# Redesigning a minibinder for an Emiliania huxleyi HEAT repeat protein

The target is a HEAT repeat domain-containing protein from Emiliania huxleyi.

Target sequence: MEPSDQSSRDDLAELVAAAQSKDVRERCRAVQAAQEWVHTREALAPAAAASLIEAIRPALADSSPKVVQGALELAGTLVERLGDALSPHFSGLWAPILERLGDAKPSLRERAVELAVSGATLAVPTAEALDALRPGFEHRNWRTRE

Starting minibinder: MALTRRERRRRAIRRRRRRRAKELLRLIPDEMGPEHIADRLRTSPLFYRFFRHLARVANSDVQ

This is the structural model for those sequences.
Amino acid sequence: MEPSDQSSRDDLAELVAAAQSKDVRERCRAVQAAQEWVHTREALAPAAAASLIEAIRPALADSSPKVVQGALELAGTLVERLGDALSPHFSGLWAPILERLGDAKPSLRERAVELAVSGATLAVPTAEALDALRPGFEHRNWRTRE
Amino acid sequence: MALTRRERRRRAIRRRRRRRAKELLRLIPDEMGPEHIADRLRTSPLFYRFFRHLARVANSDVQ
Repeated sequence: MEPSDQSSRDDLAELVAAAQSKDVRERCRAVQAAQEWVHTREALAPAAAASLIEAIRPALADSSPKVVQGALELAGTLVERLGDALSPHFSGLWAPILERLGDAKPSLRERAVELAVSGATLAVPTAEALDALRPGFEHRNWRTRE
Repeated sequence: MALTRRERRRRAIRRRRRRRAKELLRLIPDEMGPEHIADRLRTSPLFYRFFRHLARVANSDVQ
């Protein structure tokens, strides 16, 4: 029996649930606490990484810039900790990352760029990264009114 | 002073990232056609920001 393992899983589940709260302050605190949770751990189990990514995906589309910023930072941390082991889960983040590359806030745009580069260099195969990023590189449609 | 295991791991990650960034910089012109790169840098803020950061990573120091 491993009480510390069960307590750790309960803590993570609470953080993931809080990240989906109706209260924006609770969502912000949850994303920050998840970052701390990851920082204090020597290793991350695959299930923990999957749970964190499921929380990150909607948080990248959050109405609060602070929640979005925290989600971008947390995703970057997971990429650095897990590298290509994150690949199955990172693939689902490309769409929200591309959306954040056009964010109104310059700081969020820059963090999204940093995450896209980290994902492309550490998390996924080169071919996947190029395929995912290609639509954002080819934006001639919004200039075709000329 | 000898590097800790954690420090060696972080250094290896930075070297891999730098290597992969150089690989991407080589492949993007091949995929898009090198004649299109200058146009994309001028006309696509997304491409400019991504490429600029990728180049920054490719030229970073590995400690």

Every structure and binding effect described here is a computed prediction, with no laboratory measurement behind it.

## Round 1

Problem: Is binding gained or reduced with the binder's Arg17 to Tyr?

Solution: Gained, in the prediction. Arg17, in the first helix, forms a salt bridge with the target's Glu80 and rests against its Leu122. Tyrosine gives up the bridge but lies across the target's Val117, Ser118, Thr121 and Leu122, hydrogen bonding to the Ser118 backbone. A broad ring with a polar tip probably suits this partly nonpolar patch better than a flexible charge. Tyr17 is carried forward.

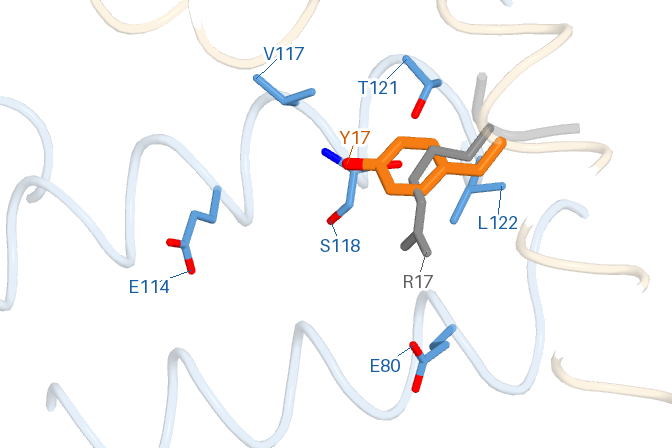
Arg17 to Tyr, with the old side chain in gray, the new one in orange and target residues, including Glu80, Ser118 and Leu122, in blue. In every panel, a dashed line is a polar contact in that particular model; only those that persist from model to model count as bonds in the text.

## Round 2

Problem: Consider Arg20 to Gln with Pro45 to Leu in the binder. Does the pair raise, lower or preserve binding?

Solution: It lowers predicted binding sharply. Arg20, in the first helix, pairs with the target's Asp84 and leans on its Thr121, while Pro45, in the third helix, only grazes the target's Arg143. Losing the salt bridge or proline's rigidity could matter, but the variant cannot be placed reliably, and neither replacement is tested alone.

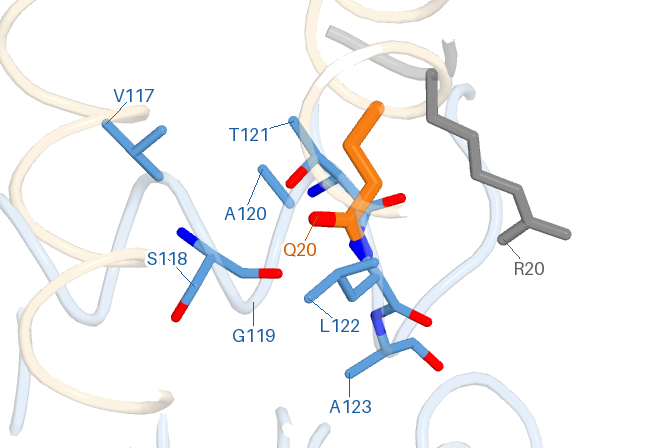
Arg20 to Gln, overlaid on the earlier pose near the target's Thr121 and Leu122.

## Round 3

Problem: Do Arg40 to Asn and Phe47 to Leu reduce the binder's affinity?

Solution: Yes, predicted affinity falls steeply. Position 40, in the second helix, keeps its hydrogen bond to the backbone of the target's Phe137, and position 47, in the third, still touches that residue. Farther away, Tyr17 loses its bond to the target's Ser118. The retained contacts do little to explain so large a drop.

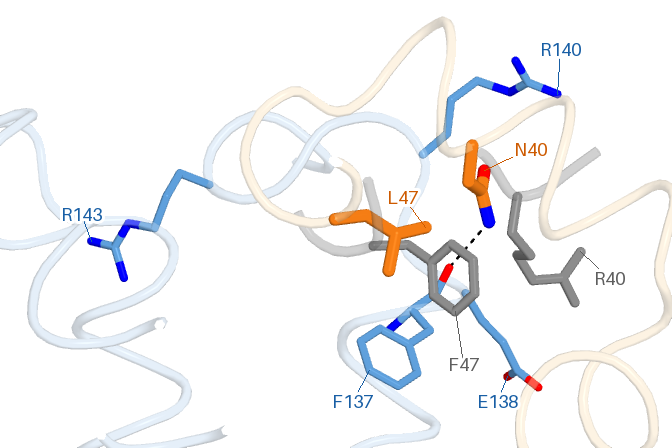
Arg40 to Asn and Phe47 to Leu beside the target's Phe137 and Glu138.

## Round 4

Problem: Quick question: does Phe50 to Leu make the binder bind better?

Solution: No, it is predicted to bind worse. Phe50 reaches from the third helix into a hydrophobic pocket formed by the target's Ala116, Val117, Leu133 and Phe137. Leucine touches only the target's Val113. It is similarly greasy, but apparently too small to fill the space.

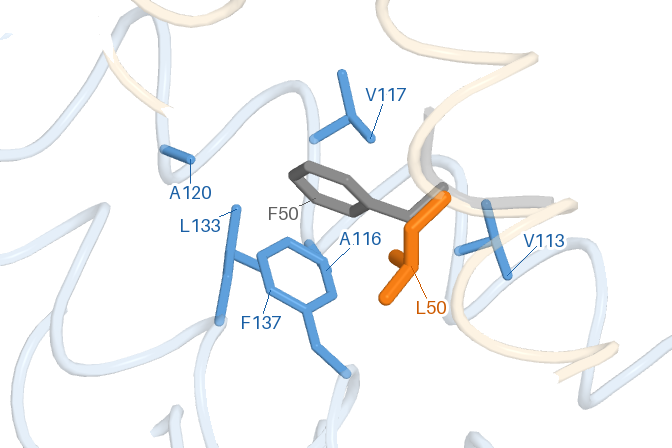
Phe50 to Leu among the target's Val113, Val117, Leu133 and Phe137.

## Round 5

Problem: Up, down or flat: binding after the binder's Arg49 to Gly and Phe50 to Arg?

Solution: Far down, by the model, with no trustworthy placement on the target. Arg49 lies against the target's Val113, near the like charge of its Arg109. Glycine removes that side chain and tends to loosen helices, while Arg50 puts a charge where the pocket-filling ring sat. Either could hurt.

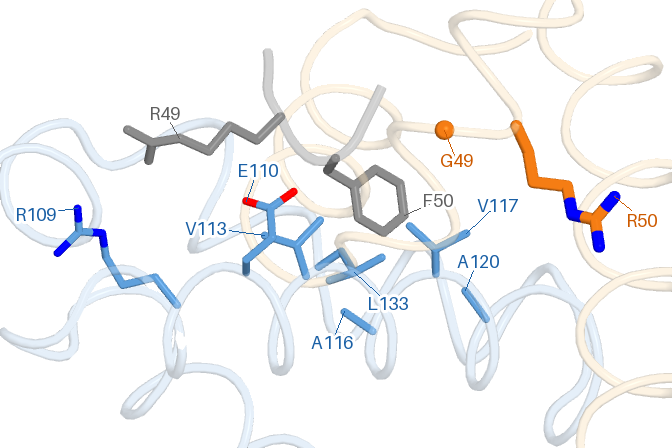
Arg49 to Gly and Phe50 to Arg, overlaid on the earlier pose by the target's Arg109, Val113 and Leu133.

## Round 6

Problem: Is binding gained or reduced with the binder's Phe47 to Trp?

Solution: Reduced, according to the prediction. Both rings meet the target's Phe137, so the extra bulk finds no new partner. The binder's Arg6 and Arg9 lose backbone hydrogen bonds to the target's His39 and Glu42, though other contacts appear. Tryptophan may subtly disturb the fit, but the cause is unclear.

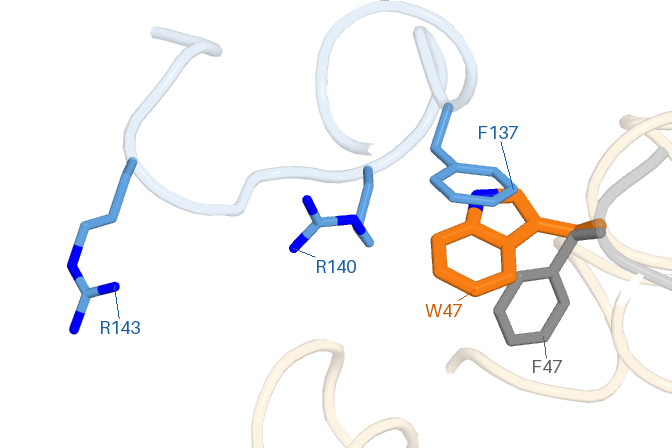
Phe47 to Trp near the target's Phe137, Arg140 and Arg143.

## Round 7

Problem: Consider Pro45 to Gly with Arg49 to Lys in the binder. Is binding raised, lowered or preserved?

Solution: Lowered, and the predicted loss is large. Gly45 has no lasting contact where proline brushed the target's Arg143, and Lys49 only skims the target's Val113, which arginine lay against. The binder also shifts position. A floppier start to the third helix might contribute, though the replacements cannot be separated.

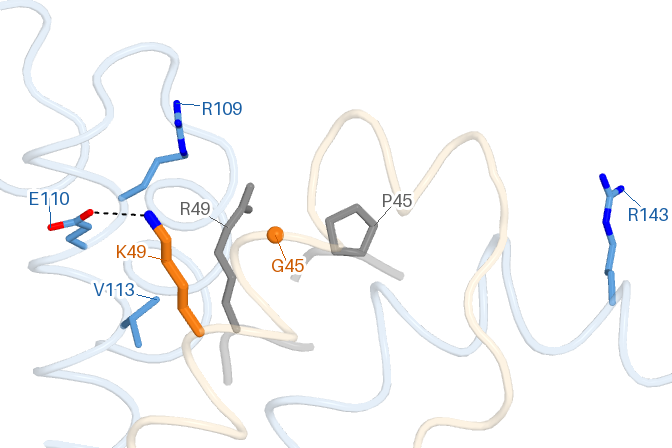
Pro45 to Gly and Arg49 to Lys near the target's Val113 and Arg143.

## Round 8

Problem: Does Phe50 to Arg, by itself, reduce the binder's affinity?

Solution: Yes, computed affinity drops heavily. The ring's fit against the target's Ala116, Val117, Leu133 and Phe137 gives way to an uncertain complex. Burying a charge among nonpolar groups is costly, which is the likely reason. This replacement alone could account for round 5.

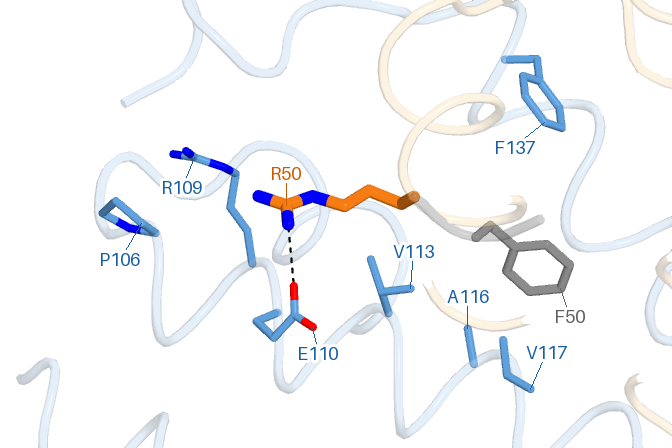
Phe50 to Arg with the target's Val113, Val117 and Phe137.

## Round 9

Problem: Does the binder bind better with Phe50 to Tyr?

Solution: No, it is expected to bind far worse, and again no dependable pose emerges. Tyrosine adds just a hydroxyl, but the pocket around the target's Leu133 and Phe137 may offer it neither room nor a hydrogen bond partner. The side chain that helps at position 17 does not transfer here.

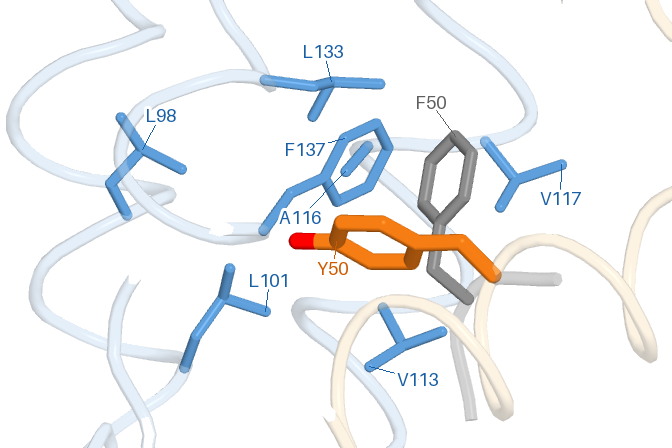
Phe50 to Tyr near the target's Leu98, Leu101, Leu133 and Phe137.

## Round 10

Problem: Up, down or flat: binding after the binder's Arg49 to His?

Solution: About flat, in the model. Histidine keeps the contact with the target's Val113 and removes the like-charge pairing with its Arg109. That repulsion seems to cost little, and arginine is evidently not essential here. With no clear gain, Arg49 stays.

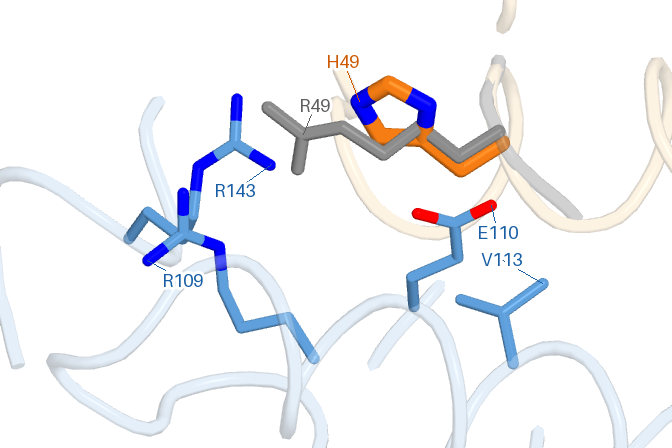
Arg49 to His beside the target's Arg109 and Val113.

## Round 11

Problem: Is binding gained or reduced with the binder's Leu54 to Met?

Solution: Neither; predicted binding is essentially unchanged. Both side chains reach from the third helix to the target's Val117, and contacts elsewhere come and go. Their similar size and hydrophobicity probably let them do the same job. Leu54 stays.

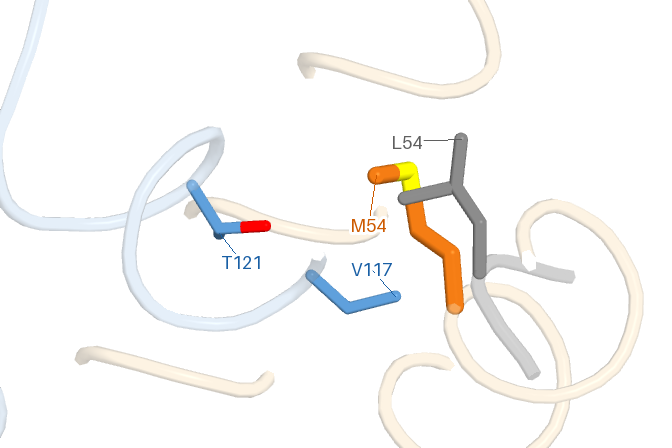
Leu54 to Met next to the target's Val117 and Thr121.

## Round 12

Problem: Consider the binder's Ser44 to Asp. Does it raise, lower or preserve binding?

Solution: It lowers modelled binding greatly. Ser44, in the loop before the third helix, lightly touches the target's Phe137. Aspartate does too, also brushing the target's Asn141, while Tyr17 loses its bond to the target's Ser118. A charge may be unwelcome beside the Phe137 ring, but such faint contacts leave the size of the loss unexplained.

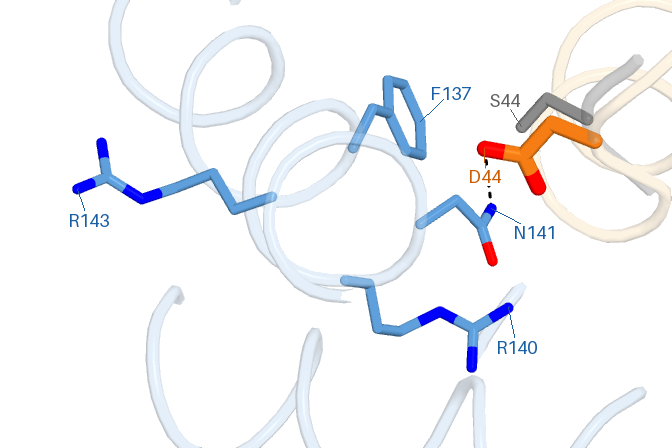
Ser44 to Asp near the target's Phe137 and Asn141.

## Round 13

Problem: Do Ile13 to Lys and Leu54 to Ser reduce the binder's affinity?

Solution: Yes, predicted affinity decreases a great deal. Ile13, in the first helix, sits against the target's Glu80, whereas lysine only grazes Glu80 and neighboring Arg81, forming no salt bridge. Small, polar Ser54 hardly reaches the target's Val117, which leucine covers. Weaker packing at either site could be responsible.

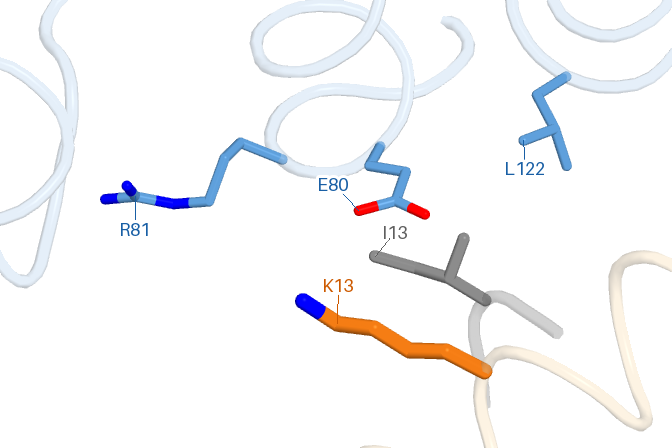
Ile13 to Lys by the target's Glu80, Arg81 and Leu122.

## Round 14

Problem: Quick question: do Phe50 to Tyr and Leu54 to Ile make the binder bind better?

Solution: No, predicted binding is much worse. Both original residues contact the target's Val117, and the variant has no reliable placement. Tyr50 behaves this way alone, so we learn only that Ile54 does not rescue it.

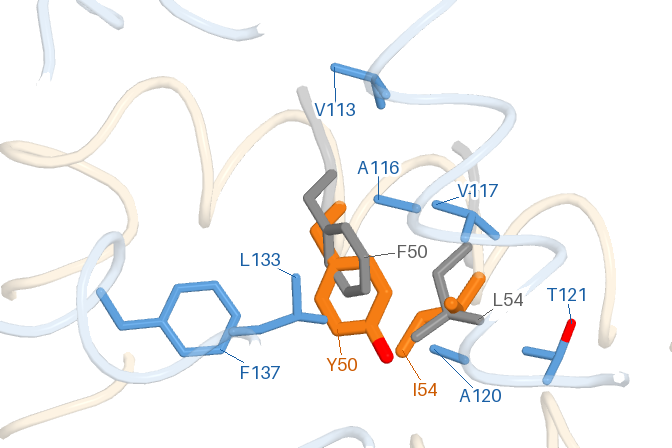
Phe50 to Tyr and Leu54 to Ile around the target's Val117, Leu133 and Phe137.

## Round 15

Problem: Up, down or flat: binding after the binder's Tyr17 to Leu and Phe50 to Arg?

Solution: Steeply down, as computed, and the pose is uncertain. Leucine lacks the hydroxyl for Tyr17's bond to the target's Ser118, and arginine replaces the ring in the hydrophobic pocket. Since Arg50 is so damaging alone, Leu17 cannot be judged.

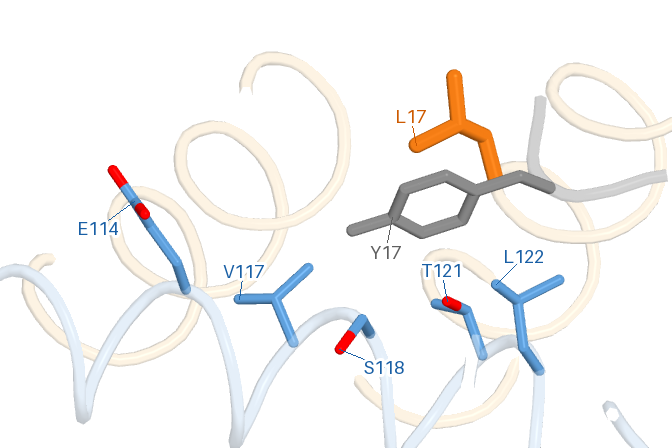
Tyr17 to Leu, overlaid on the earlier pose near the target's Val117, Ser118 and Leu122.

## Round 16

Problem: Is binding gained or reduced with the binder's Leu46 to Phe and Tyr48 to Arg?

Solution: Gained, the model predicts. Leu46, in the third helix, touches the target's Leu101 and Trp142. Phenylalanine keeps Leu101 and trades Trp142 for the target's Val113, Leu133, Gly136 and Phe137, while Phe50 now also reaches its Ala120. Position 48 has no persistent target contact either way. Fuller hydrophobic packing is a plausible explanation, but neither replacement is isolated. Both join Tyr17 in the best design so far.

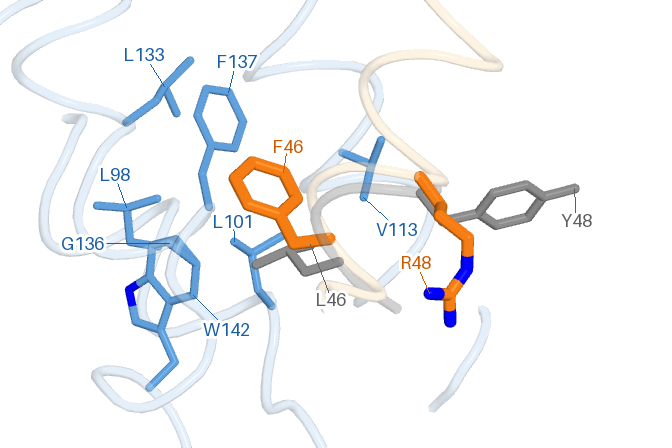
Leu46 to Phe and Tyr48 to Arg, with the target's Leu101, Leu133, Phe137 and Trp142.

## Round 17

Problem: Consider Arg49 to Asp with His53 to Arg in the binder. Is binding raised, lowered or preserved?

Solution: Lowered, in the prediction. Asp49 still meets the target's Val113. Arg53, a turn along the helix, keeps histidine's contacts with the target's Glu114 and Val117 and adds Val113, but neither new charge forms a salt bridge. The binder's Leu54 loses touch with Val117, perhaps because the helix sits differently. The pair is not kept.

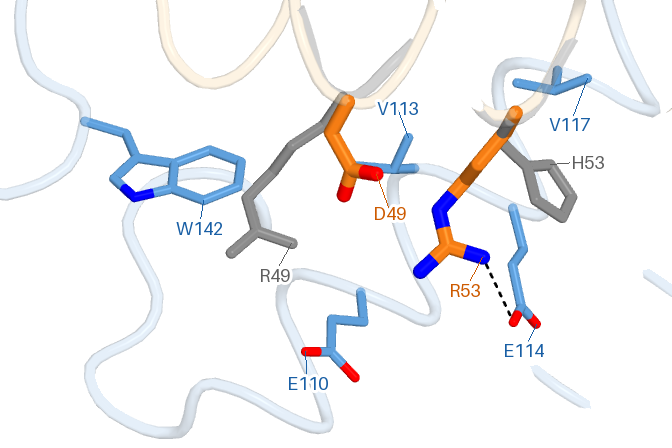
Arg49 to Asp and His53 to Arg near the target's Val113, Glu114 and Val117.

## What this target wants

The best design overall comes from round 16 and carries Arg17 to Tyr, Leu46 to Phe and Tyr48 to Arg. It is predicted to bind far better than the starting design, with a confidently modelled interface.

Final sequence: MALTRRERRRRAIRRRYRRRAKELLRLIPDEMGPEHIADRLRTSPFFRRFFRHLARVANSDVQ

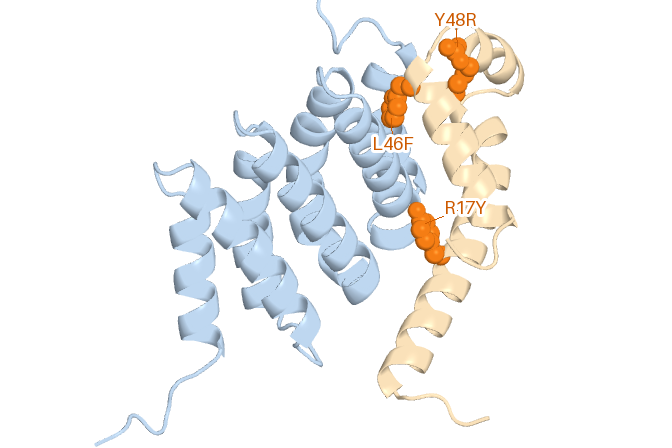
The final complex, with the target in pale blue, the binder in pale orange and side chains that differ from the start as orange spheres.

The predictions favor a cluster of phenylalanines on the binder's third helix, facing the hydrophobic surface around the target's Leu133 and Phe137. Phe50 has the strongest support, since smaller, hydroxyl-bearing and charged replacements all fare worse. Phe47 is preferred to tryptophan, and Phe46 extends the cluster, though its gain comes together with Arg48. Nearby, position 54 accepts leucine or methionine against the target's Val117, and position 49 accepts arginine or histidine against its Val113.

On the first helix, the predictions favor tyrosine over arginine at 17, covering the target's Ser118, Thr121 and Leu122. Ile13, Arg20 with its salt bridge to the target's Asp84, Arg40 and Pro45 are sensible to keep, although they are changed only in pairs. The clearest things to avoid, by these predictions, are a charge or hydroxyl at position 50 and aspartate in place of Ser44.